The starting design was an 89-residue minibinder that lay with its second and third helices against the C-terminal region of a bacterial phosphoglycolate phosphatase. All structures and effects on binding described here were predicted by a model, and none was measured in a laboratory.

Target: MKHQAVIFDVDGTLLDSLEDLADSMDTVLRQNNFPVHSLDRYKYFVGNGMENLVRRALPEERRSDEALVAECFDRMREEYANRWNAKTRLYEGIPELLDALAGLNVRISVLSNKPHDFTRKVVGELLGRWRFDHVFGERMSVPRKPDPAAALEIAGLSGISPGRFLYLGDTATDMRTATAAGMFAVGALWGFRTADELLSAGAMALIRNPLELLPLL

Starting design: SRSGGSASPEDERRDALLAQQYLATANRLIADPGSTIDEMIEAAIQLYALAHEIEERGGDEAIARELNRMAQELHRDMQEKVKERKRRR

Folding the sequences together gives this model.
Amino acid sequence: MKHQAVIFDVDGTLLDSLEDLADSMDTVLRQNNFPVHSLDRYKYFVGNGMENLVRRALPEERRSDEALVAECFDRMREEYANRWNAKTRLYEGIPELLDALAGLNVRISVLSNKPHDFTRKVVGELLGRWRFDHVFGERMSVPRKPDPAAALEIAGLSGISPGRFLYLGDTATDMRTATAAGMFAVGALWGFRTADELLSAGAMALIRNPLELLPLL
Amino acid sequence: SRSGGSASPEDERRDALLAQQYLATANRLIADPGSTIDEMIEAAIQLYALAHEIEERGGDEAIARELNRMAQELHRDMQEKVKERKRRR
């Protein structure tokens, strides 16, 4: 096998989580008498950190109001804590992929811009059948994606060179992270962003179904 | 882990014929300005899948390398098509 390890994004890659994120944020927006958004819009808000999601969801003229952003962020965390698993499920094919990787002794890890506490919670609760070497969300001490630091941290901790990693994600941020880390960037077409966006951001392969990752190992 | 030795002569013939078909399809898609990103994605997925099957059976590595090389070439062509689309907007 050319690759011995896989890093996964969570939202839009392992977990179909968009509706719970959108419902949580829409609740916060309604409480402030602000317009809500379509799910298609939320696809472009997710992936660059929860504070960024909050800021992007606010009316444009309010996005520079740091007190409001902080208040809405606290409310979003509170709302999402109560709602995160209402509709969230694994994408079709993900259980089969993770079973196959375990059977091949391929090392797997998670790297997400979702807050670290939520990342550990959702992976533990929904993906606990599989053993991930590392489960990292956004942490104060480490630059978030697309900075490659956390991806390189995973490689260093595993003792596997970055060139032996597949990086599976569904956004431009994931593709940029992978290429900056020297990993093989794989775009998941079932997630939030388009083939055109993933190609522009450096995807080295595009797959339509999770099991199509296996030929790339 | 090593699969069961060398591929049989029949397996090697089948691999070569399928590879020839998939490579020909990829070359036609690259040559045709009207080919779509979706067609090229499907062709690249097929190339990777066949290369993997050949490698798992211990088949001809030169064929597997050529299949992977073509998938990378399709990928570069897809990137070019996306750049051209953006320039036309």
């Amino acid at each position: 096998m050319k690759h011995q390890a896989v890093i996964f994004d969570v939202d839009g890659t392992l977990l179909d989580s968009l509706e719970d994120l959108a419902d949580s944020m829409d609740t916060v927006l309604r409480q402030n008498n602000f317009p809500v958004h379509s799910l298609d819009r939320y696809k472009y808000f997710v992936g660059n950190g929860m504070e960024n999601l909050v800021r992007r969801a606010l009316p444009e003229e309010r996005r520079s109001d740091e007190a409001l952003v902080a208040e809405c962020f606290d409310r979003m965390r509170e709302e999402y804590a109560n709602r995160w698993n209402a509709k969230t499920r694994l994408y079709e094919g993900i259980p089969e992929l993770l079973d196959a990787l375990a059977g091949l002794n391929v090392r797997i890890s998670v790297l997400s811009n979702k807050p670290h506490d939520f990342t550990r919670k959702v992976v533990g609760e929904l993906l606990g059948r599989w053993r991930f070497d590392h489960v990292f969300g956004e942490r104060m001490s480490v630059p978030r994606k697309p900075d490659p630091a956390a991806a390189l941290e995973i490689a260093g901790l595993s003792g596997i060179s970055p060139g032996r990693f597949l990086y599976l994600g569904d956004t431009a941020t994931d593709m940029r992270t992978a290429t900056a880390a020297g990993m093989f960037a794989v775009g998941a077409l079932w997630g939030f962003r388009t083939a055109d966006e993933l190609l522009s951001a450096g995807a080295m392969a595009l797959i339509r179904n999770p099991l199509e990752l296996l030929p790339l190992l | 882990s090593r699969s069961g030795g060398s591929a049989s002569p029949e397996d090697e013939r089948r691999d070569a014929l399928l590879a020839q078909q998939y490579l020909a399809t990829a070359n036609r898609l690259i040559a045709d300005p009207g080919s779509t990103i979706d067609e090229m994605i499907e062709a690249a997925i097929q190339l990777y899948a066949l290369a993997h099957e050949i490698e798992e059976r211990g088949g001809d590595e030169a064929i597997a390398r050529e299949l992977n090389r073509m998938a990378q070439e399709l990928h570069r062509d897809m990137q070019e098509k996306v750049k051209e689309r953006k320039r036309r907007r």

Along binder helix 2, Ile37, Ile41, Ile45, Tyr48 and His52 covered a largely nonpolar strip running from target Leu199 to Pro215, while Asp38 and Glu42 paired with target Arg208. On helix 3, His75 lay against target Met204 and Ala205. Binder Met78, Gln79 and Val82 gathered around target Leu199, and Arg85 formed a salt bridge with target Asp196.

## Mutant 1

Ile37Pro and Ala49Pro changed helix 2, where Ile37 had rested on target Leu199 and Ala49 had grazed Pro215. The pair was computed to be strongly unfavorable, and no reliable pose emerged. Proline lacks a backbone amide hydrogen, so it probably disrupted the helix, especially at the mid-helix position 49.

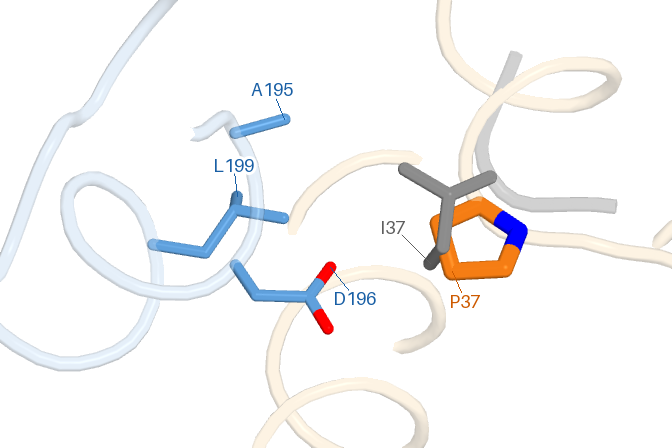
Ile37Pro is overlaid on the earlier pose near target Ala195, Asp196 and Leu199, with the old side chain gray, the new one orange and target residues blue. Dashes in these pictures mark polar contacts in a single prediction; the text follows the consensus of the predictions, so the two can differ.

## Mutant 2

Ile41Leu altered a contact with target Leu189 and Leu206, and Arg85Lys altered the partner of target Asp196. Predicted affinity was far lower, and the binder could not be placed with confidence. Both replacements kept their chemical class, suggesting that shape or reach mattered at one site or both.

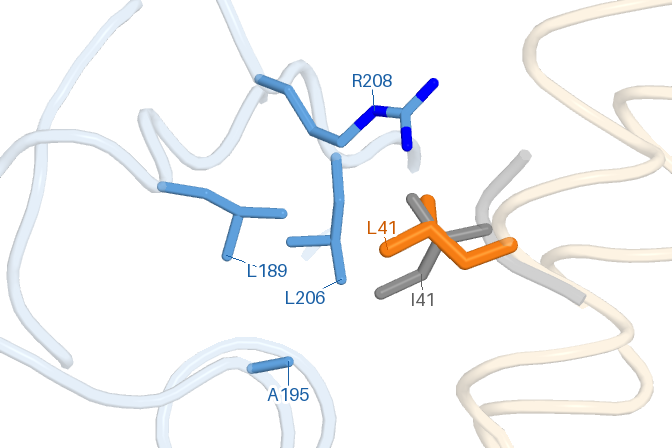
Ile41Leu is shown with target Leu189, Leu206 and Arg208.

## Mutant 3

Ile45Thr replaced a side chain lying against target Arg208 and Glu212, and Arg85Gly replaced the one paired with Asp196. The mutant was far inferior by the score. Thr45 only brushed target Leu206 and Glu212, and Gly85 made no lasting contact. Thinner packing, the missing salt bridge and glycine's flexibility could each have contributed.

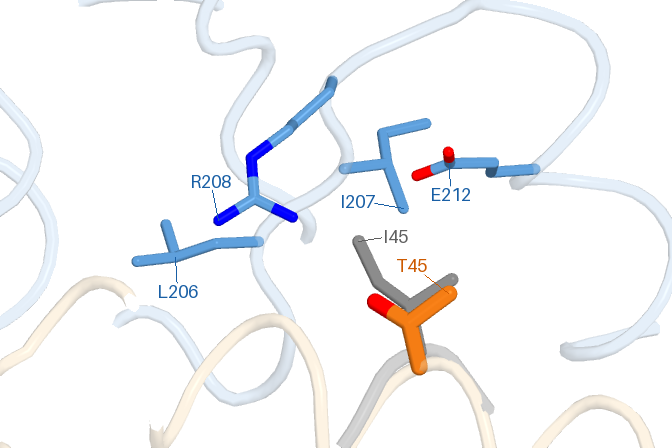
Ile45Thr is shown with target Leu206, Arg208 and Glu212.

## Mutant 4

Ile41Ala, at the contact with target Leu189 and Leu206, came with Arg85Lys, opposite target Asp196. Together they were expected to hurt binding badly. The pose was uncertain. Alanine may have been too small to cover the leucines, although the lysine, shared with mutant 2, could also have been responsible.

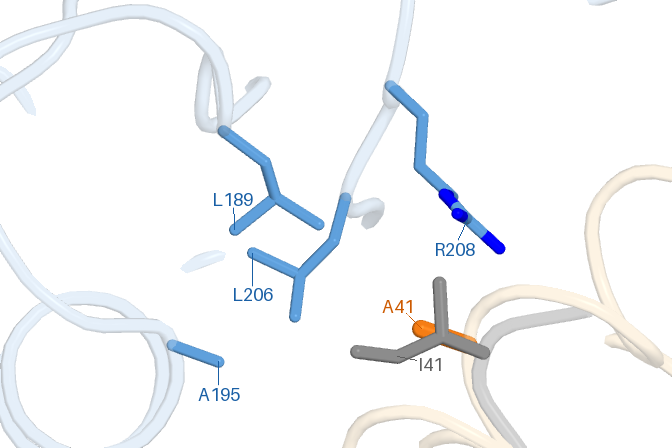
Ile41Ala appears beside target Leu189, Leu206 and Arg208.

## Mutant 5

Tyr48Met and His52Ile changed the far end of helix 2, where Tyr48 had met target Ala205 and Leu216, and His52 had met Pro215. They were predicted to destabilize the complex greatly, and left no dependable pose. Flat rings may have suited this surface better than aliphatic side chains.

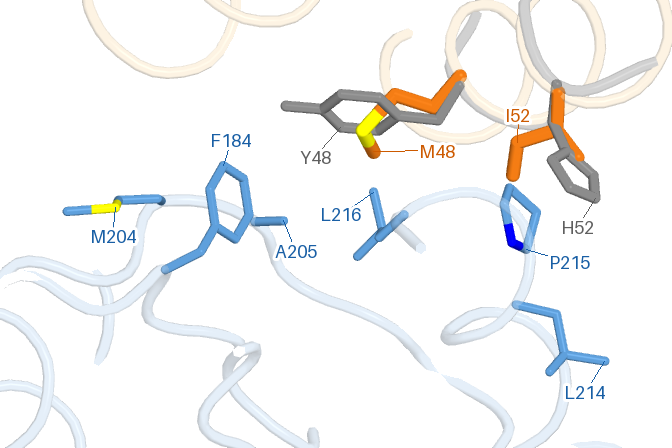
Tyr48Met and His52Ile are overlaid on the earlier pose near target Ala205, Pro215 and Leu216.

## Mutant 6

On helix 3, Met78Lys replaced a contact with target Leu199, and Lys86Glu reversed a charge that had just reached target Ser200. Predicted affinity was much lower, with no settled placement. Burying a charged lysine against leucine was a plausible cost, but it was not tested alone.

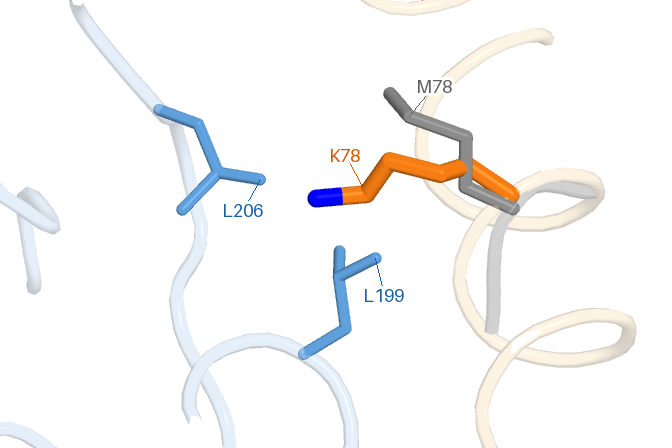
Met78Lys is overlaid on the earlier pose near target Leu199 and Leu206.

## Mutant 7

Ile37Glu and His52Val changed the residues resting on target Leu199 and Pro215, respectively. The combination was computed to be highly unfavorable, and its pose was unreliable. A carboxylate probably matched the leucine poorly, while valine offered the proline less surface than a ring.

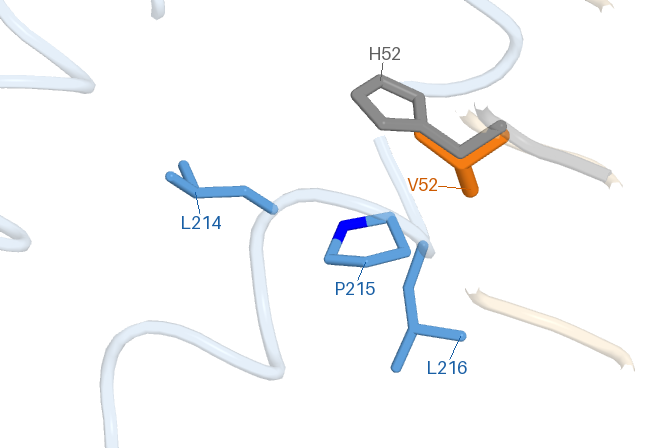
His52Val is overlaid on the earlier pose near target Leu214, Pro215 and Leu216.

## Mutant 8

Ile45Thr returned, now with Tyr48Phe. The old residues had touched target Arg208 and Glu212, and Ala205 and Leu216, respectively. Predicted affinity was about unchanged, and the starting design remained the incumbent.

Phe48 kept the tyrosine's contacts, so the hydroxyl seemed dispensable. Thr45 again skimmed target Leu206 and Glu212. Its apparent tolerance here pointed to Arg85Gly as the likelier problem in mutant 3.

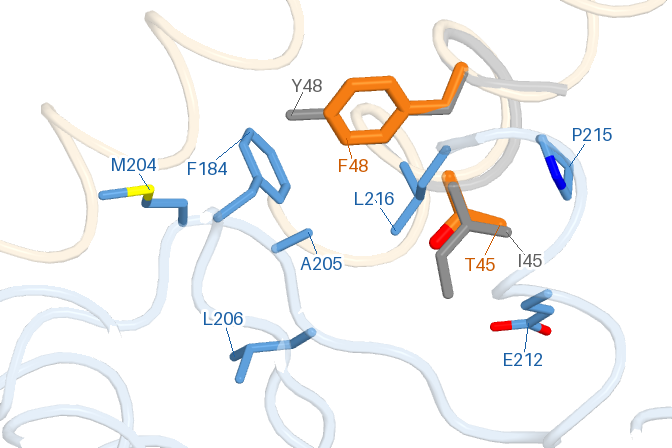
Tyr48Phe and Ile45Thr are shown with target Ala205, Leu206, Glu212 and Leu216.

## Mutant 9

His75Asn replaced the ring on target Met204 and Ala205, and Gln79Glu replaced the amide beside target Leu199. By the score, this mutant was far inferior to the incumbent. No trustworthy pose was available to explain it, though a new negative charge near a nonpolar patch and backbone carbonyls may have been costly.

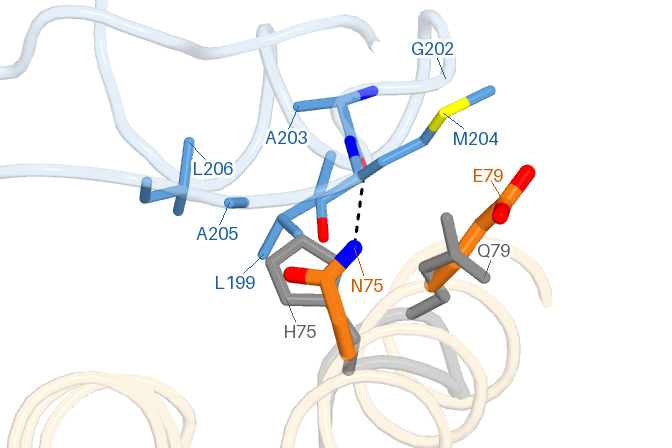
His75Asn and Gln79Glu are shown with target Leu199, Ala203, Met204 and Ala205.

## Mutant 10

Ile41Met changed the contact with target Leu189 and Leu206, and Tyr48Pro the one with Ala205 and Leu216. The pair was expected to hurt severely, and the binder's position was unresolved. Proline removed a ring and probably distorted helix 2, so little could be learned about the methionine.

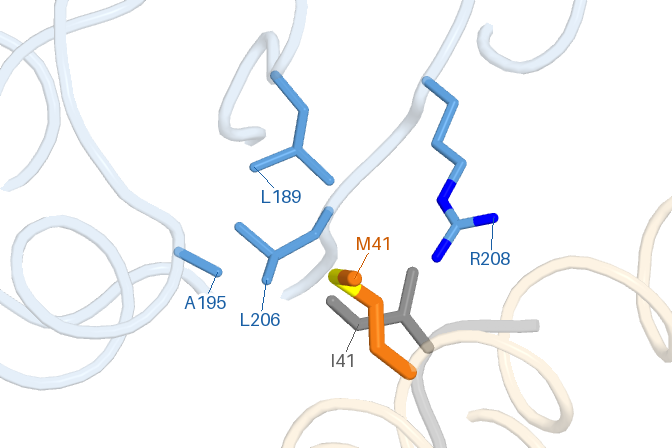
Ile41Met appears with target Leu189, Leu206 and Arg208.

## Mutant 11

His75Gln and Val82His altered helix 3, where His75 had touched target Met204 and Ala205, and Val82 had touched Asp196 and Leu199. A large destabilization of the complex was predicted, without a credible pose. Histidine may have been too bulky or polar for the valine's place, but the glutamine could not be excluded as the cause.

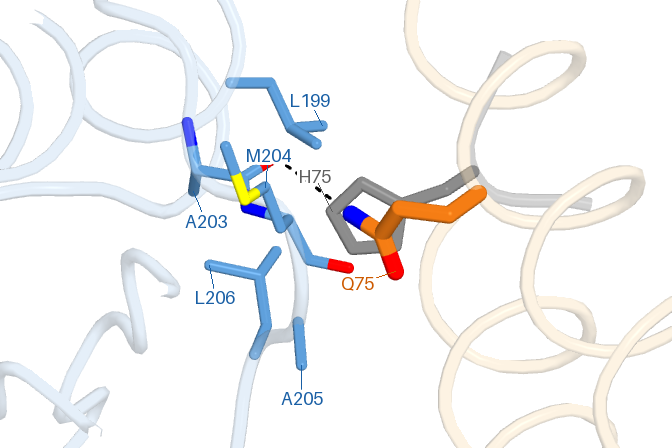
His75Gln is shown with target Ala203, Met204 and Ala205.

## Mutant 12

His52Tyr enlarged the ring on target Pro215, and Glu55Arg reversed a helix 2 charge that had only grazed target Lys2. Predicted affinity was higher, and the mutant became the incumbent with both replacements.

Tyr52 spread across target Leu214 as well as Pro215, while Arg55 had no persistent partner. Broader nonpolar coverage by tyrosine was a reasonable explanation, although a contribution from the charge reversal remained possible.

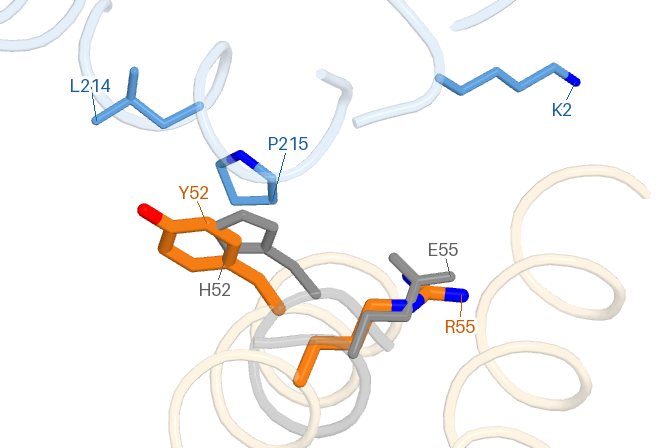
His52Tyr and Glu55Arg are shown with target Lys2, Leu214 and Pro215.

## Mutant 13

Ile37Met and His75Trp were made on the new incumbent. There, Ile37 touched target Leu199, while His75 lay on Met204 and Ala205 and hydrogen-bonded to the backbone of target Leu206. The change was computed to be very unfavorable.

Met37 still met Leu199, Trp75 covered target Met204 through Leu206, and binder Asp38 gained a backbone hydrogen bond with target Arg208. These contacts did not readily explain so large a drop. The lost histidine hydrogen bond or tryptophan's bulk may have played a part.

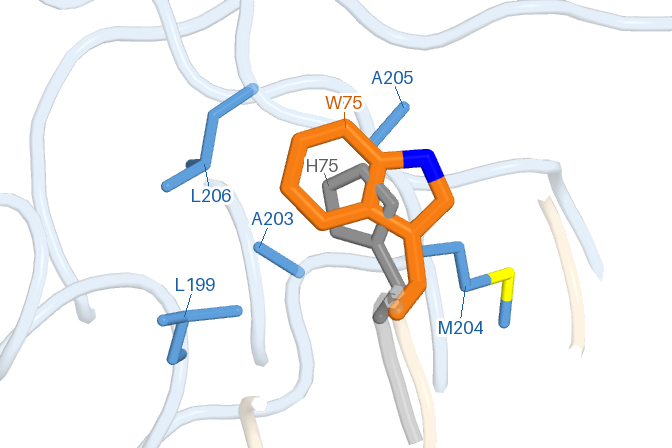
His75Trp appears beside target Met204, Ala205 and Leu206.

## Mutant 14

Ile41Val and Glu42Asp each removed one carbon. Ile41 had touched target Leu189, Leu206 and Arg208, and Glu42 had paired with that arginine. The replacements were predicted to stabilize the complex, and both were carried forward.

Val41 touched only Leu206, Asp42 kept the salt bridge, and binder Gln79 lost its packing against target Leu199. The contacts alone did not account for the gain. Shorter side chains perhaps let the helix sit more comfortably or made the salt bridge less mobile.

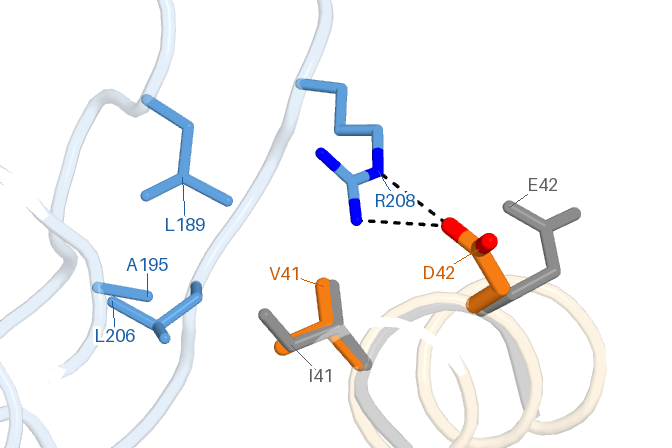
Ile41Val and Glu42Asp are shown with target Leu189, Leu206 and Arg208.

## Mutant 15

Ile45Ala shortened a residue that now lay against target Ile207, Arg208 and Glu212, and Arg85Gln neutralized the partner of target Asp196. Predicted affinity was far lower than the incumbent's. Ala45 scarcely reached Glu212 and Gln85 only brushed Asp196. The lost packing and charge pairing apparently outweighed a regained hydrogen bond from binder His75 to the backbone of target Leu206.

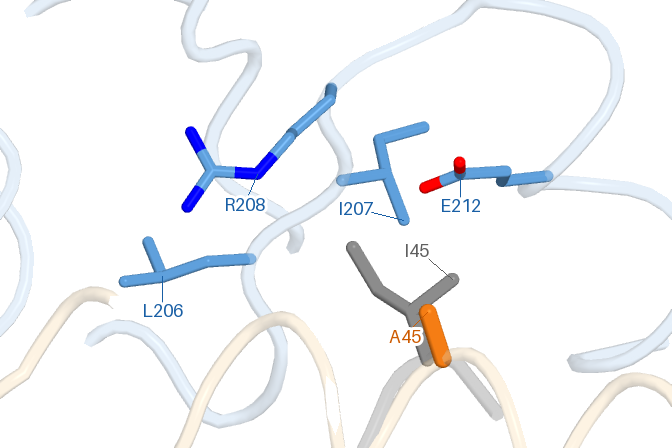
Ile45Ala is shown with target Ile207, Arg208 and Glu212.

## Mutant 16

Tyr52Phe took the hydroxyl off the ring on target Leu214 and Pro215. Gln79Asn shortened a side chain hydrogen-bonded to the backbone of target Ala203. The mutant was inferior by the score. Phe52 held only Pro215, and Asn79 made marginal contact with target Leu199 and Ala203, suggesting that reach mattered at one or both positions.

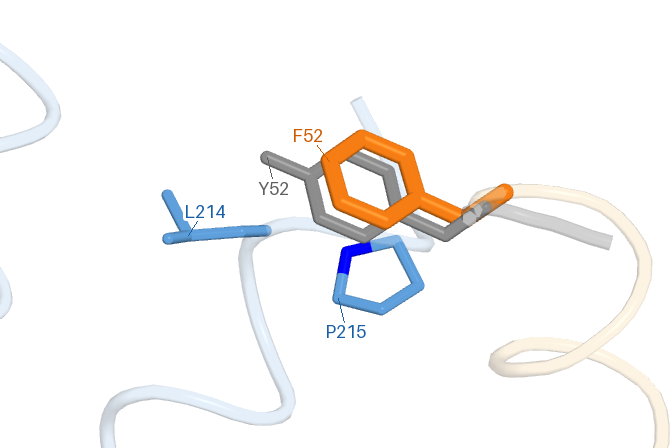
Tyr52Phe appears with target Leu214 and Pro215.

## Mutant 17

Ile45Leu changed the branching against target Ile207, Arg208 and Glu212, and Arg85Ile replaced the partner of target Asp196. The pair was expected to hurt binding.

Leu45 kept the same neighbors, but Ile85 made no steady contact. Elsewhere, binder His75 bonded to the backbone of target Leu206, Gln79 regained target Leu199, and Val82 left target Ser200. The missing salt bridge seemed the likeliest cost, consistent with the other mutants lacking Arg85.

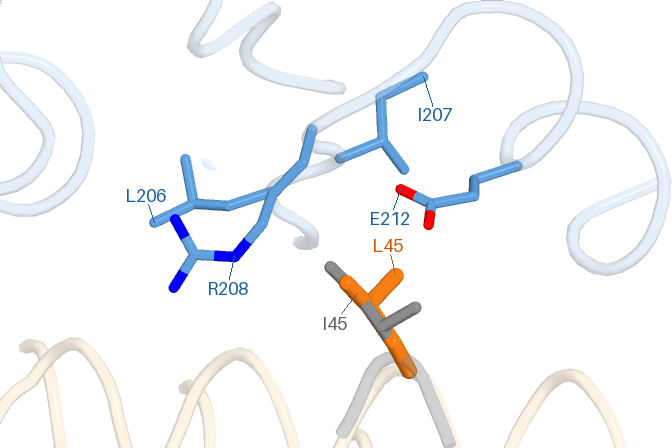
Ile45Leu is shown with target Ile207, Arg208 and Glu212.

## Mutant 18

His75Asn was combined with Gln79Lys. His75 had rested on target Met204 and Ala205, and Gln79 had bonded to the backbone of target Ala203. The combination was computed to be favorable and became the incumbent.

Both new side chains hydrogen-bonded to the Ala203 backbone. Asn75 also touched target Met204, and Lys79 lay along target Leu199 and Gly202. Asn75 had fared badly alongside Glu79 in mutant 9, which suggested that position 79 made the difference, though the background had also changed. Lysine could cover leucine with its carbon chain and donate a hydrogen bond to a carbonyl, whereas glutamate could not act as that donor.

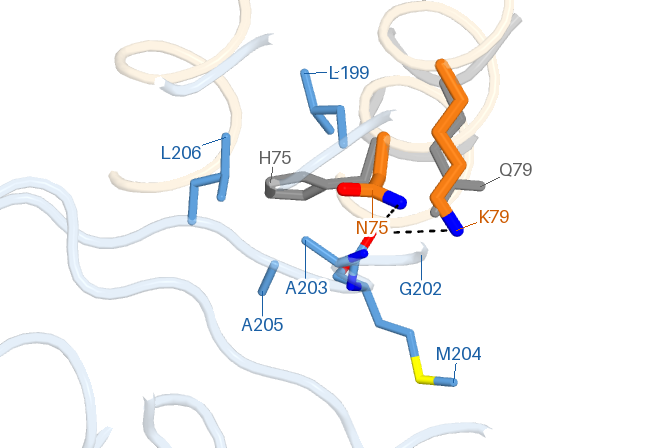
His75Asn and Gln79Lys are shown with target Leu199, Gly202, Ala203 and Met204.

## The final design

Mutant 18 was the best overall, far superior to the start by the score and with a confidently predicted interface. It carried Ile41Val, Glu42Asp, His52Tyr, Glu55Arg, His75Asn and Gln79Lys.

Final design: SRSGGSASPEDERRDALLAQQYLATANRLIADPGSTIDEMVDAAIQLYALAYEIRERGGDEAIARELNRMAQELNRDMKEKVKERKRRR

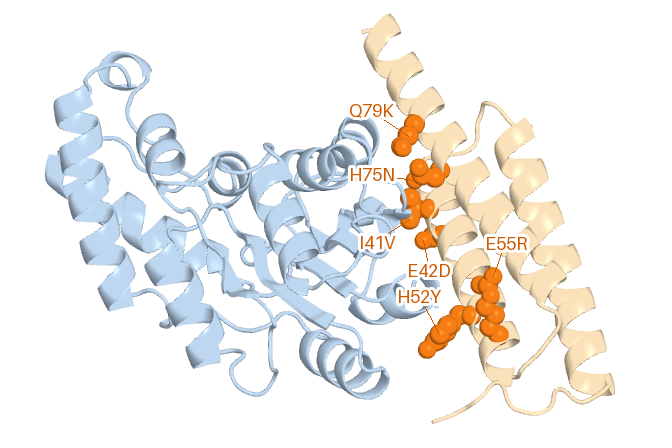
The whole final complex is shown with the target pale blue, the binder pale orange and the side chains that differ from the start as orange spheres.

Because replacements came in pairs, the preferences at individual positions remained inferences. The predictions favored a nonpolar core of moderate-sized side chains: binder Ile37, Met78 and Val82 around target Leu199, Val41 on target Leu206, and Ile45 against target Ile207 and Glu212. They favored rings toward the target's C terminus, with tyrosine or phenylalanine at binder position 48 over Leu216 and tyrosine at 52 across Leu214 and Pro215.

Around that core, they favored binder aspartates at 38 and 42 for target Arg208, and arginine at 85 for target Asp196. The backbone of target Ala203 was best served by a compact hydrogen-bond donor at binder position 75 together with lysine at 79. The predictions went against designs with proline in helix 2, charges at 37 or 78, glutamate at 79, bulkier residues at 75 or 82, alanine at 41 or 45, no rings at 48 and 52, or any of the tested substitutes for Arg85.